Designing a minibinder for SH3 domain-binding glutamic acid-rich-like protein 3

The target is SH3 domain-binding glutamic acid-rich-like protein 3: MGIKLYYTTVTASRETLLFLQVKAQQAEMMRVLDSKSIQYELIDISVGGEVRDEMRKKAGNPTAVPPQIFNEDQYCGNYEMFSNAVEEDKLEQFLKLA

The starting binder is: QKRSLSKKEKKKFDFFKNYIEYLHEKGLISEEEFKKLKKMLDSLFKNYDEDSFKKFLDFFAKILKAQ

Structure prediction before any mutation:
């Protein structure tokens, strides 16, 4: 499986706005990937700190928060970068599929 | 108190609108919850104030946590 979307089923948000933003971002990314028939694997970081730490290490960002998207071990970006790629019609390039 | 939303804020509120529609489409919120959320968000688009926004956020989060 090439595309991996790191996400969380449990949001430990201190603020209600951050909680809702993360939930909405994750849902939108999944909706877009589904609409373009791009297969992906969901990786839930809430199952343990080791998965979260792996995500942060691979992203090169010790404070990274979900959602984060990768092609295998190659970091593609966060929601903002994903959204920009969609707006520019460059999603396949962004995901390193072309 | 009441003010117009900036372009950045409108984009964020459009994002919440799309999420509410997604939840409704998937049957994850009731018709009554959907209508109330949309009414609150539409009101914020027309006349934004922080108290109303906080009420919207609290209600929305409560719905999601009750699931």

All structures and shifts in binding described here are computed predictions, and none has been checked by experiment.

What happens when the starting binder, the first working design, takes Phe16Tyr in helix 1 with Ala61Arg and Leu64Glu in helix 3? It cannot be placed reliably on the target, so the original contacts are unknown.

Prediction: The design scores below the start. Its placement is also uncertain, leaving no contacts to explain the result.

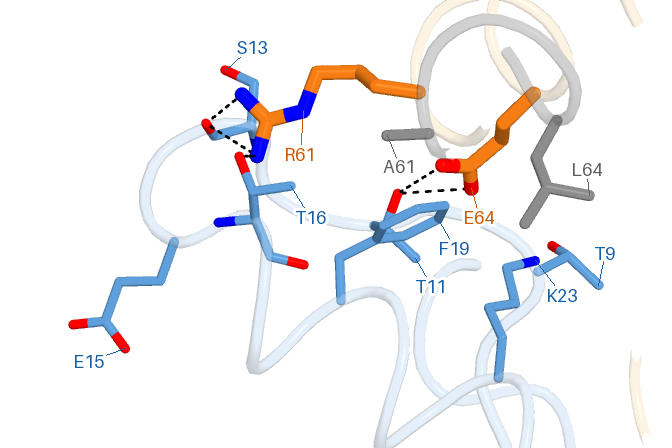
Ala61Arg and Leu64Glu, with old side chains in gray, new ones in orange and target residues, including Thr16, Phe19 and Lys23, in blue. Each close-up shows one of several predicted models, with close polar atoms joined by dashes; the text counts only contacts that most of the models share.

What does Leu64Glu do alone, putting a charge in place of a hydrophobic binder residue whose partners are unknown?

Prediction: It gives a predicted loss, again without a dependable pose. The position may prefer a nonpolar side chain, and the change is dropped.

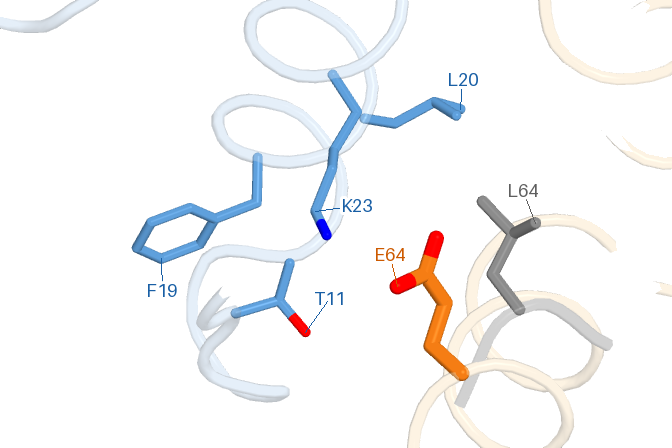
Leu64Glu beside target Thr11, Phe19, Leu20 and Lys23.

How does the starting binder respond to Lys12Gln in helix 1 with Phe53Leu and Leu64Asn in helix 3, all at positions without assigned contacts?

Prediction: It is less likely to bind, by the model, and its position remains unresolved. A polar residue at 64 may again be unfavorable, though the other changes could contribute.

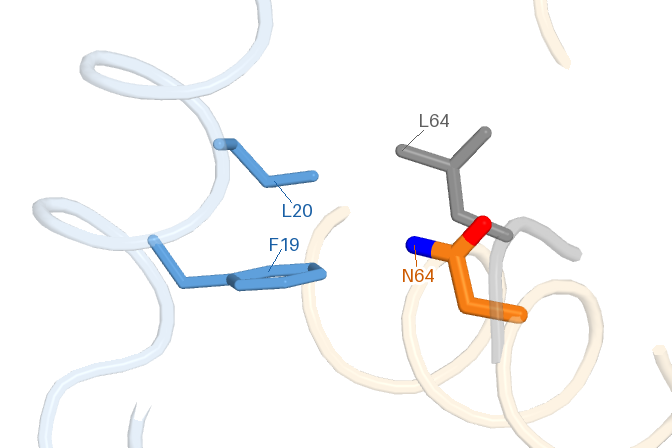
Leu64Asn beside target Phe19 and Leu20.

What if the only change to the starting binder is Phe16Leu, trading a helix 1 aromatic ring for a smaller, branched side chain?

Prediction: This is expected to be a weaker binder, so the start remains the working design. There is no trustworthy pose to inspect, but hydrophobicity alone seems insufficient at 16.

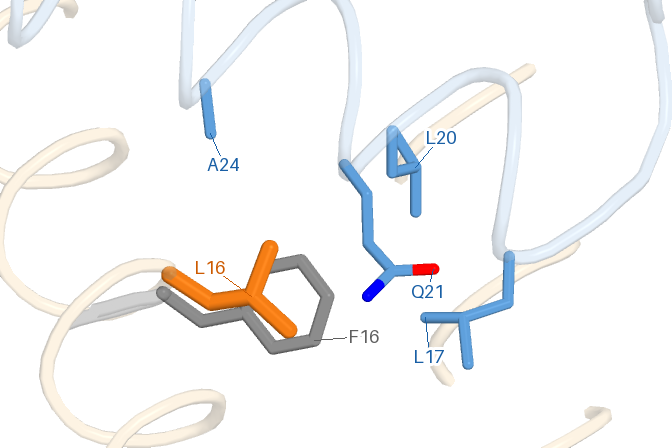
Phe16Leu among target Leu17, Leu20, Gln21 and Ala24.

What if the same trade is made at the neighboring binder position, Phe15Leu, where the ring's partners are likewise unknown?

Prediction: There is a large predicted gain, and this becomes the working design. The binder now takes a well-defined position, with its Leu15 against target Ala24, Gln25, Glu28 and Tyr79. Leucine probably fits a space beside the small alanine that accommodates a rigid phenyl ring poorly.

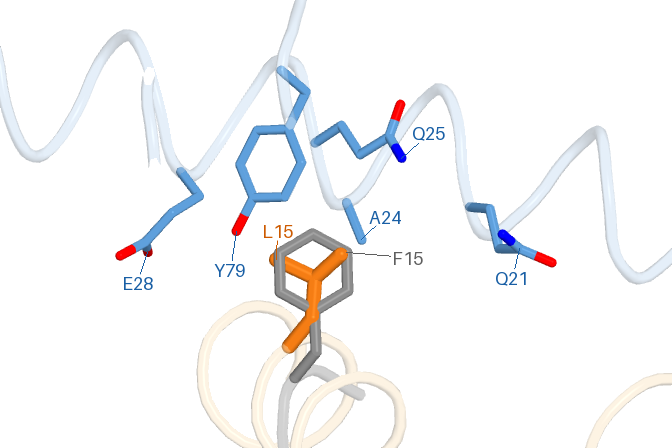
Phe15Leu among target Gln21, Ala24, Gln25, Glu28 and Tyr79.

With Leu15 in place, what follows from Phe16Met, Phe60Lys and Ala61Thr? Binder Phe16 rests on target Leu17, Leu20 and Gln21, while in helix 3, Phe60 meets target Leu20 and Ala61 meets target Phe19.

Prediction: The design scores far below the working design and can no longer be placed reliably. Bringing a charged lysine to hydrophobic target Leu20 is a plausible cause, but the changes cannot be separated.

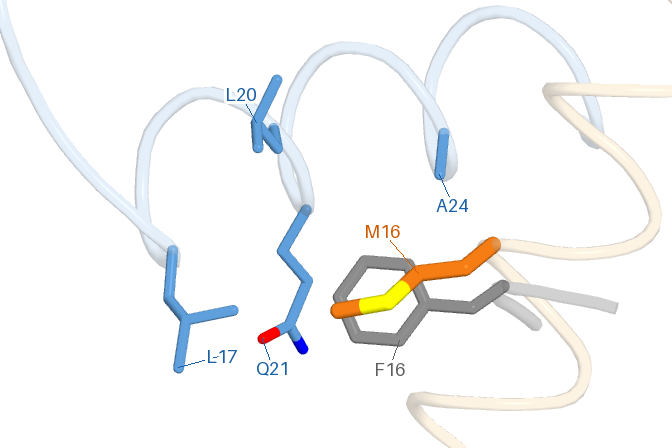
Phe16Met among target Leu17, Leu20, Gln21 and Ala24.

What does Phe16Asn do alone, replacing the ring that lies against target Leu17, Leu20 and Gln21?

Prediction: It is predicted to destabilize the complex. Asn16 only grazes target Leu20, and binder Ala61 leaves target Phe19, although binder Lys7 gains a salt bridge to target Glu87. A short polar amide probably cannot cover the leucines as the ring does, so Phe16 stays.

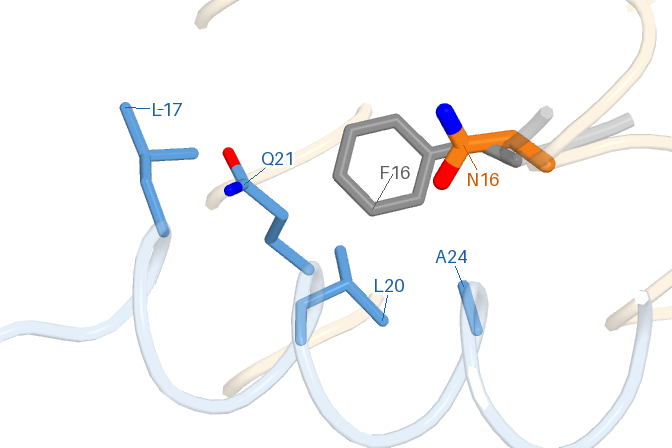
Phe16Asn with target Leu17, Leu20, Gln21 and Ala24.

How do Lys11Arg, Phe53Leu and Ala61Gly fare together? Binder Lys11, in helix 1, forms a salt bridge with target Glu87, while Phe53 touches target Leu17 and Ala61 touches target Phe19.

Prediction: They bring a predicted loss and are discarded. Arg11 only brushes target Asn84 and Glu87, and neither Leu53 nor Gly61 holds a lasting contact. Target Leu20 gains binder Tyr19 as a partner but loses binder Leu57. The missing salt bridge and thinner packing may both matter.

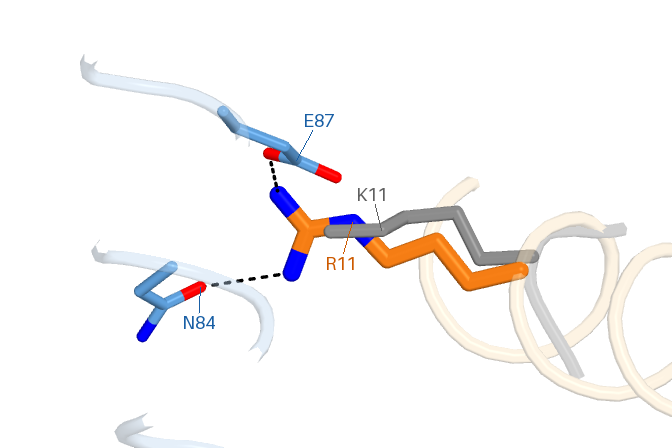
Lys11Arg beside target Asn84 and Glu87.

What comes of one change in each binder helix, Lys12Leu, Phe45Met and Lys65Arg? Lys12 and Phe45 have no consistent target partner, and Lys65 just reaches target Phe19.

Prediction: The set is predicted to stabilize the complex and is carried forward. Leu12 lies against target Gln21, Arg65 settles onto target Phe19, and binder Phe16 adds target Ala24, while Met45 stays out of the interface. The new packing at 12 and 65 is the likeliest explanation, though neither change is tested alone.

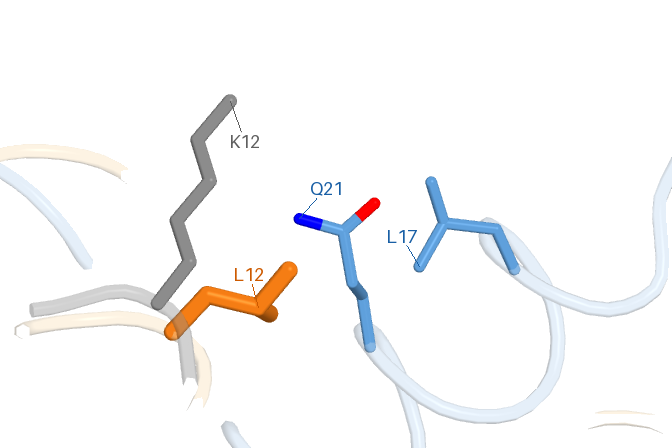
Lys12Leu beside target Leu17 and Gln21.

What about adding Lys10Arg and Asp14Arg in helix 1, Lys46Ala in helix 2 and Leu64Val in helix 3? Of the old residues, only Leu64 holds a target contact, with Phe19.

Prediction: This is expected to be a stronger binder and becomes the working design. Val64 meets target Phe19, Leu20 and Lys23, and binder Ala61 gains target Leu20. The other new residues make no lasting contact. Compact valine may let helix 3 sit closer, but added positive charge or altered helix stability could also contribute.

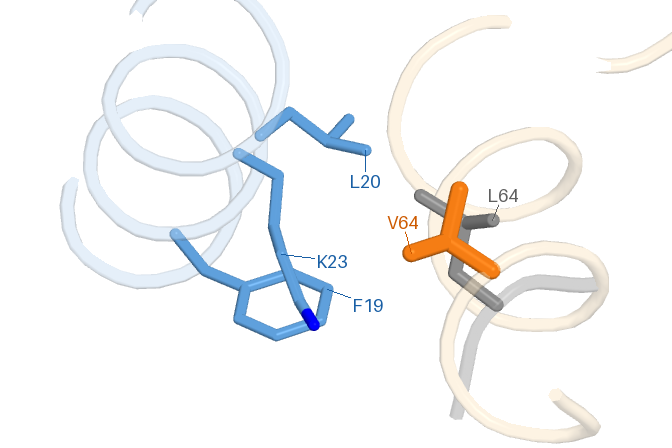
Leu64Val beside target Phe19, Leu20 and Lys23.

What is the effect of Tyr19Met, Phe53Tyr, Leu57Ala and Ala61Lys? Binder Tyr19, in helix 1, lies along target Lys23, Ala24 and Ala27. In helix 3, Phe53 skims target Leu17, Leu57 covers target Leu17 and Leu20, and Ala61 meets target Phe19 and Leu20.

Prediction: The combination scores below the working design. Met19 and Tyr53 keep the old partners, Lys61 lies on target Thr16 and Phe19, and Ala57 scarcely reaches target Thr16 and Leu20. Helix 1 gains contacts with target Glu28, Arg31 and Tyr79, but binder Phe16, Tyr22 and Val64 lose target Leu17, Ala27 and Leu20, respectively. Poorer coverage of the target's leucines may outweigh the additions.

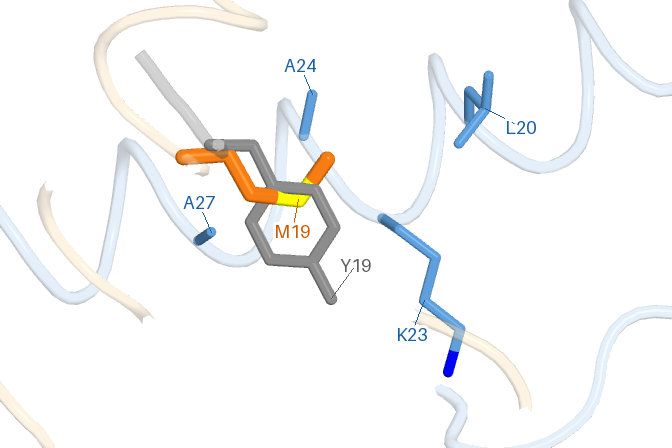
Tyr19Met among target Leu20, Lys23, Ala24 and Ala27.

What does Ala61Ser do, adding a hydroxyl to the small binder residue that faces target Phe19 and Leu20?

Prediction: Modelled binding is essentially unchanged, and alanine stays. Serine keeps the same partners, which suggests that it is small enough to fit and gains nothing from its hydroxyl.

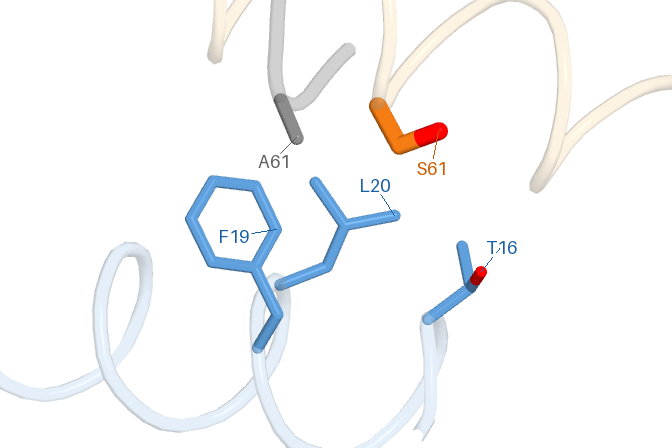
Ala61Ser beside target Thr16, Phe19 and Leu20.

How does the binder respond to Leu15His, Phe16His and Asn18Tyr in helix 1? Leu15 sits against target Ala24, Gln25 and Glu28, Phe16 covers target Leu17, Leu20 and Ala24, and Asn18 lightly touches target Glu28 and Arg31.

Prediction: It is far less likely to bind, by the model, and has no reliable pose. Polar histidines probably substitute poorly for neighboring hydrophobic anchors, although Tyr18 may share the blame.

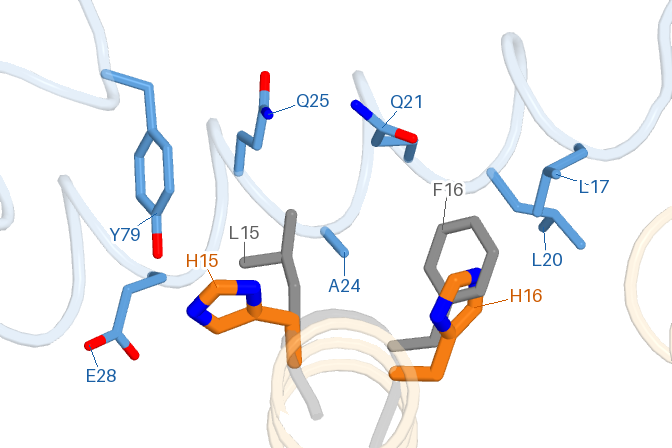
Leu15His and Phe16His among target residues including Leu17, Leu20, Ala24 and Glu28.

What happens with Leu15Lys, Ala61Gly and Arg65Leu? Binder Leu15 contacts target Ala24, Gln25 and Glu28, Ala61 contacts target Phe19 and Leu20, and Arg65 leans on target Phe19.

Prediction: The predicted loss is large, even though Lys15 forms a salt bridge with target Glu28 and a hydrogen bond to target Tyr79. Target Arg31 also gains packing from binder Tyr22 and a salt bridge from binder Glu25. Leu65 keeps target Phe19, but Gly61 makes only faint contact and binder Leu57 loses target Leu20. The new polar pairs apparently do not repay the lost hydrophobic packing.

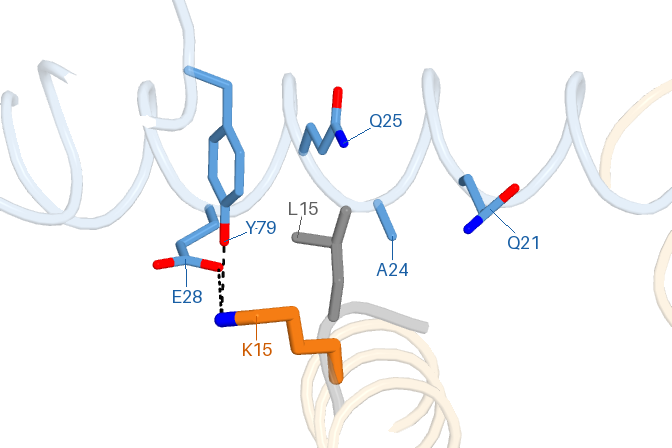
Leu15Lys among target Gln21, Ala24, Gln25, Glu28 and Tyr79.

What about Leu15Asn, Phe60Ile and Arg65Trp? Binder Leu15 again starts against target Ala24, Gln25 and Glu28, with Phe60 on target Leu20 and Arg65 on target Phe19.

Prediction: A much weaker binder is expected, and the working design stands. Asn15 hydrogen-bonds to target Tyr79, and Ile60 and Trp65 retain the old partners. Binder Phe53 gains target Leu17, but Ala61 loses its packing and Val64 leaves target Lys23. This fits a need for leucine's nonpolar bulk at 15 without isolating it.

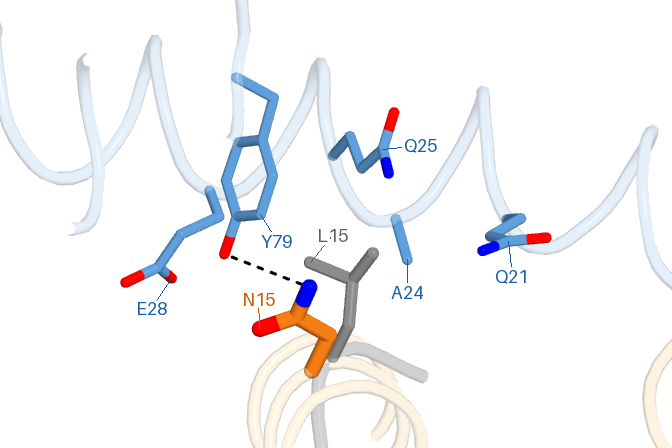
Leu15Asn with target Gln21, Ala24, Gln25, Glu28 and Tyr79.

What does Lys54Leu do in helix 3, where the binder's lysine makes glancing contact with target Val10 and Ser13?

Prediction: It scores about level with the working design and is not kept. Leu54 and binder Leu57 pick up target Ala12, while binder Lys55 and Asp58 reach target Val10. Contacts at this edge of the site seem to add little.

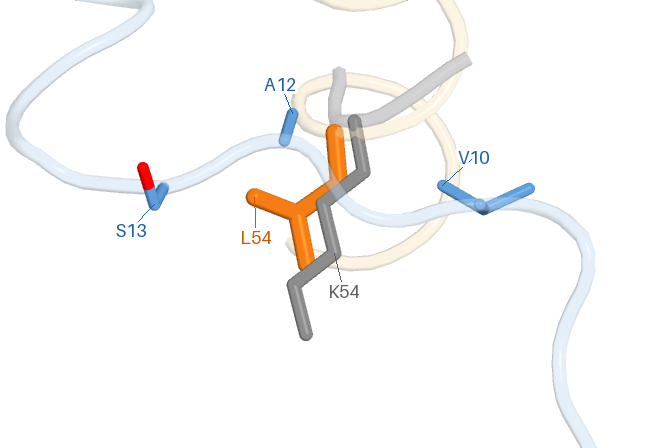
Lys54Leu beside target Val10, Ala12 and Ser13.

How does Asn18Tyr fare alone, replacing a helix 1 residue that just reaches target Glu28 and Arg31?

Prediction: The change is predicted to destabilize the complex and is dropped. Tyr18 only brushes target Glu28, and binder Leu15 gains target Tyr79. These contacts do not explain the loss.

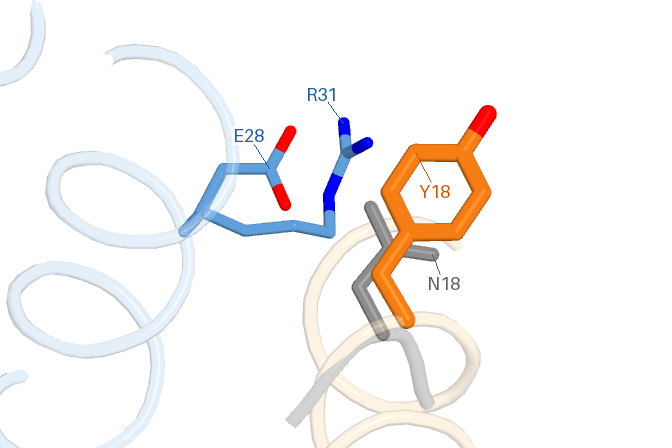
Asn18Tyr beside target Glu28 and Arg31.

What follows from Ser52Ala, at a helix 3 position with no regular target partner?

Prediction: Computed binding stays about the same, and serine is retained. Alanine also stays clear of the target, which probably accounts for the neutral result.

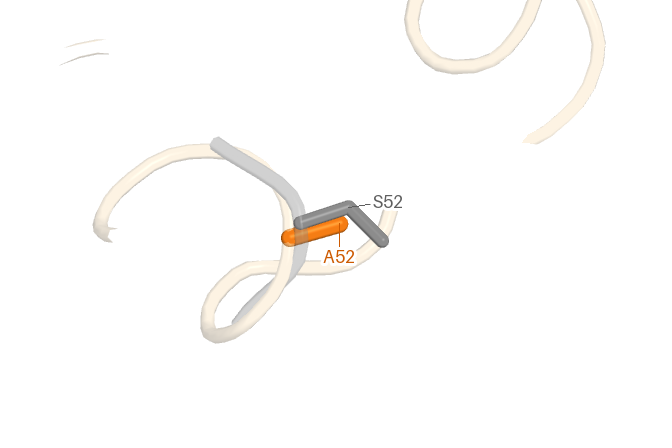
Ser52Ala, with no target residue near enough to draw.

What do Lys54Phe, Phe60Lys and Arg65His do together in helix 3? Binder Lys54 skims target Val10 and Ser13, Phe60 rests on target Leu20, and Arg65 lies against target Phe19.

Prediction: They give a large predicted loss and leave the binder's placement uncertain. Both designs containing Phe60Lys behave this way, suggesting that charge is poorly tolerated beside target Leu20, though each carries other changes.

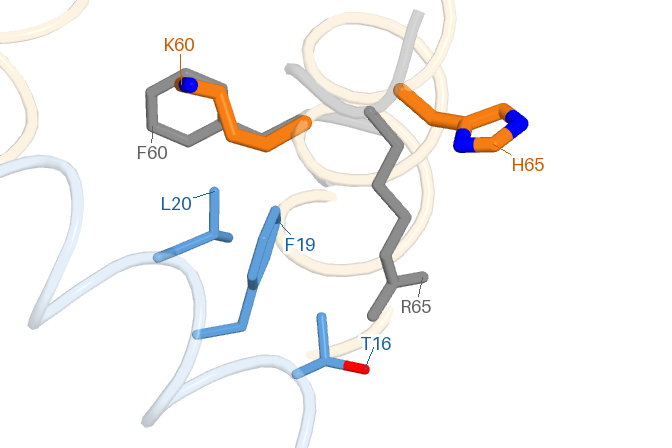
Arg65His and Phe60Lys laid onto the working design's pose, with target Thr16, Phe19 and Leu20.

The best design overall carries Lys10Arg, Lys12Leu, Asp14Arg, Phe15Leu, Phe45Met, Lys46Ala, Leu64Val and Lys65Arg. It scores far above the start and has a confidently predicted interface.

Its sequence is: QKRSLSKKERKLFRLFKNYIEYLHEKGLISEEEFKKLKKMLDSLMANYDEDSFKKFLDFFAKIVRAQ

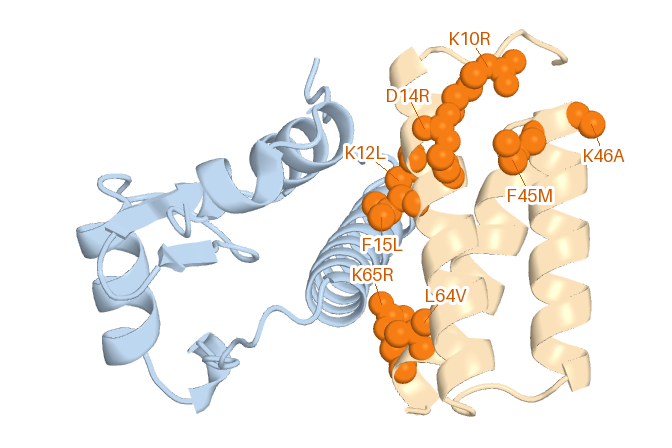
The whole final complex, with the target in pale blue, the binder in pale orange and side chains that differ from the start as orange spheres.

What does this target want from a binder? The predictions favor close, largely hydrophobic packing of binder helices 1 and 3 along the target's helical surface from Leu17 to Glu28. The clearest preference is for leucine at binder position 15, against target Ala24, Gln25 and Glu28. Next to it, phenylalanine at 16 covers target Leu17, Leu20 and Ala24, and every design replacing it scores lower. Binder Leu12 extends this face toward target Leu17 and Gln21, and Tyr19 and Tyr22 extend it toward target Ala27, though their separate contributions are untested.

In helix 3, the favored design sets hydrophobic Leu57 and Phe60 on target Leu20, a small residue at 61 (alanine or serine) and a compact valine at 64 against target Phe19 and Leu20, and Arg65 on target Phe19. Much of this evidence comes from combined changes.

The predictions disfavor phenylalanine at binder position 15, leucine or asparagine at 16, tyrosine at 18 and glutamate at 64. Less directly, they argue against polar residues at 15, lysine at 60, alanine at 57, and glycine or anything larger than serine at 61. They favor preserving the central nonpolar contacts over exchanging them for salt bridges or hydrogen bonds.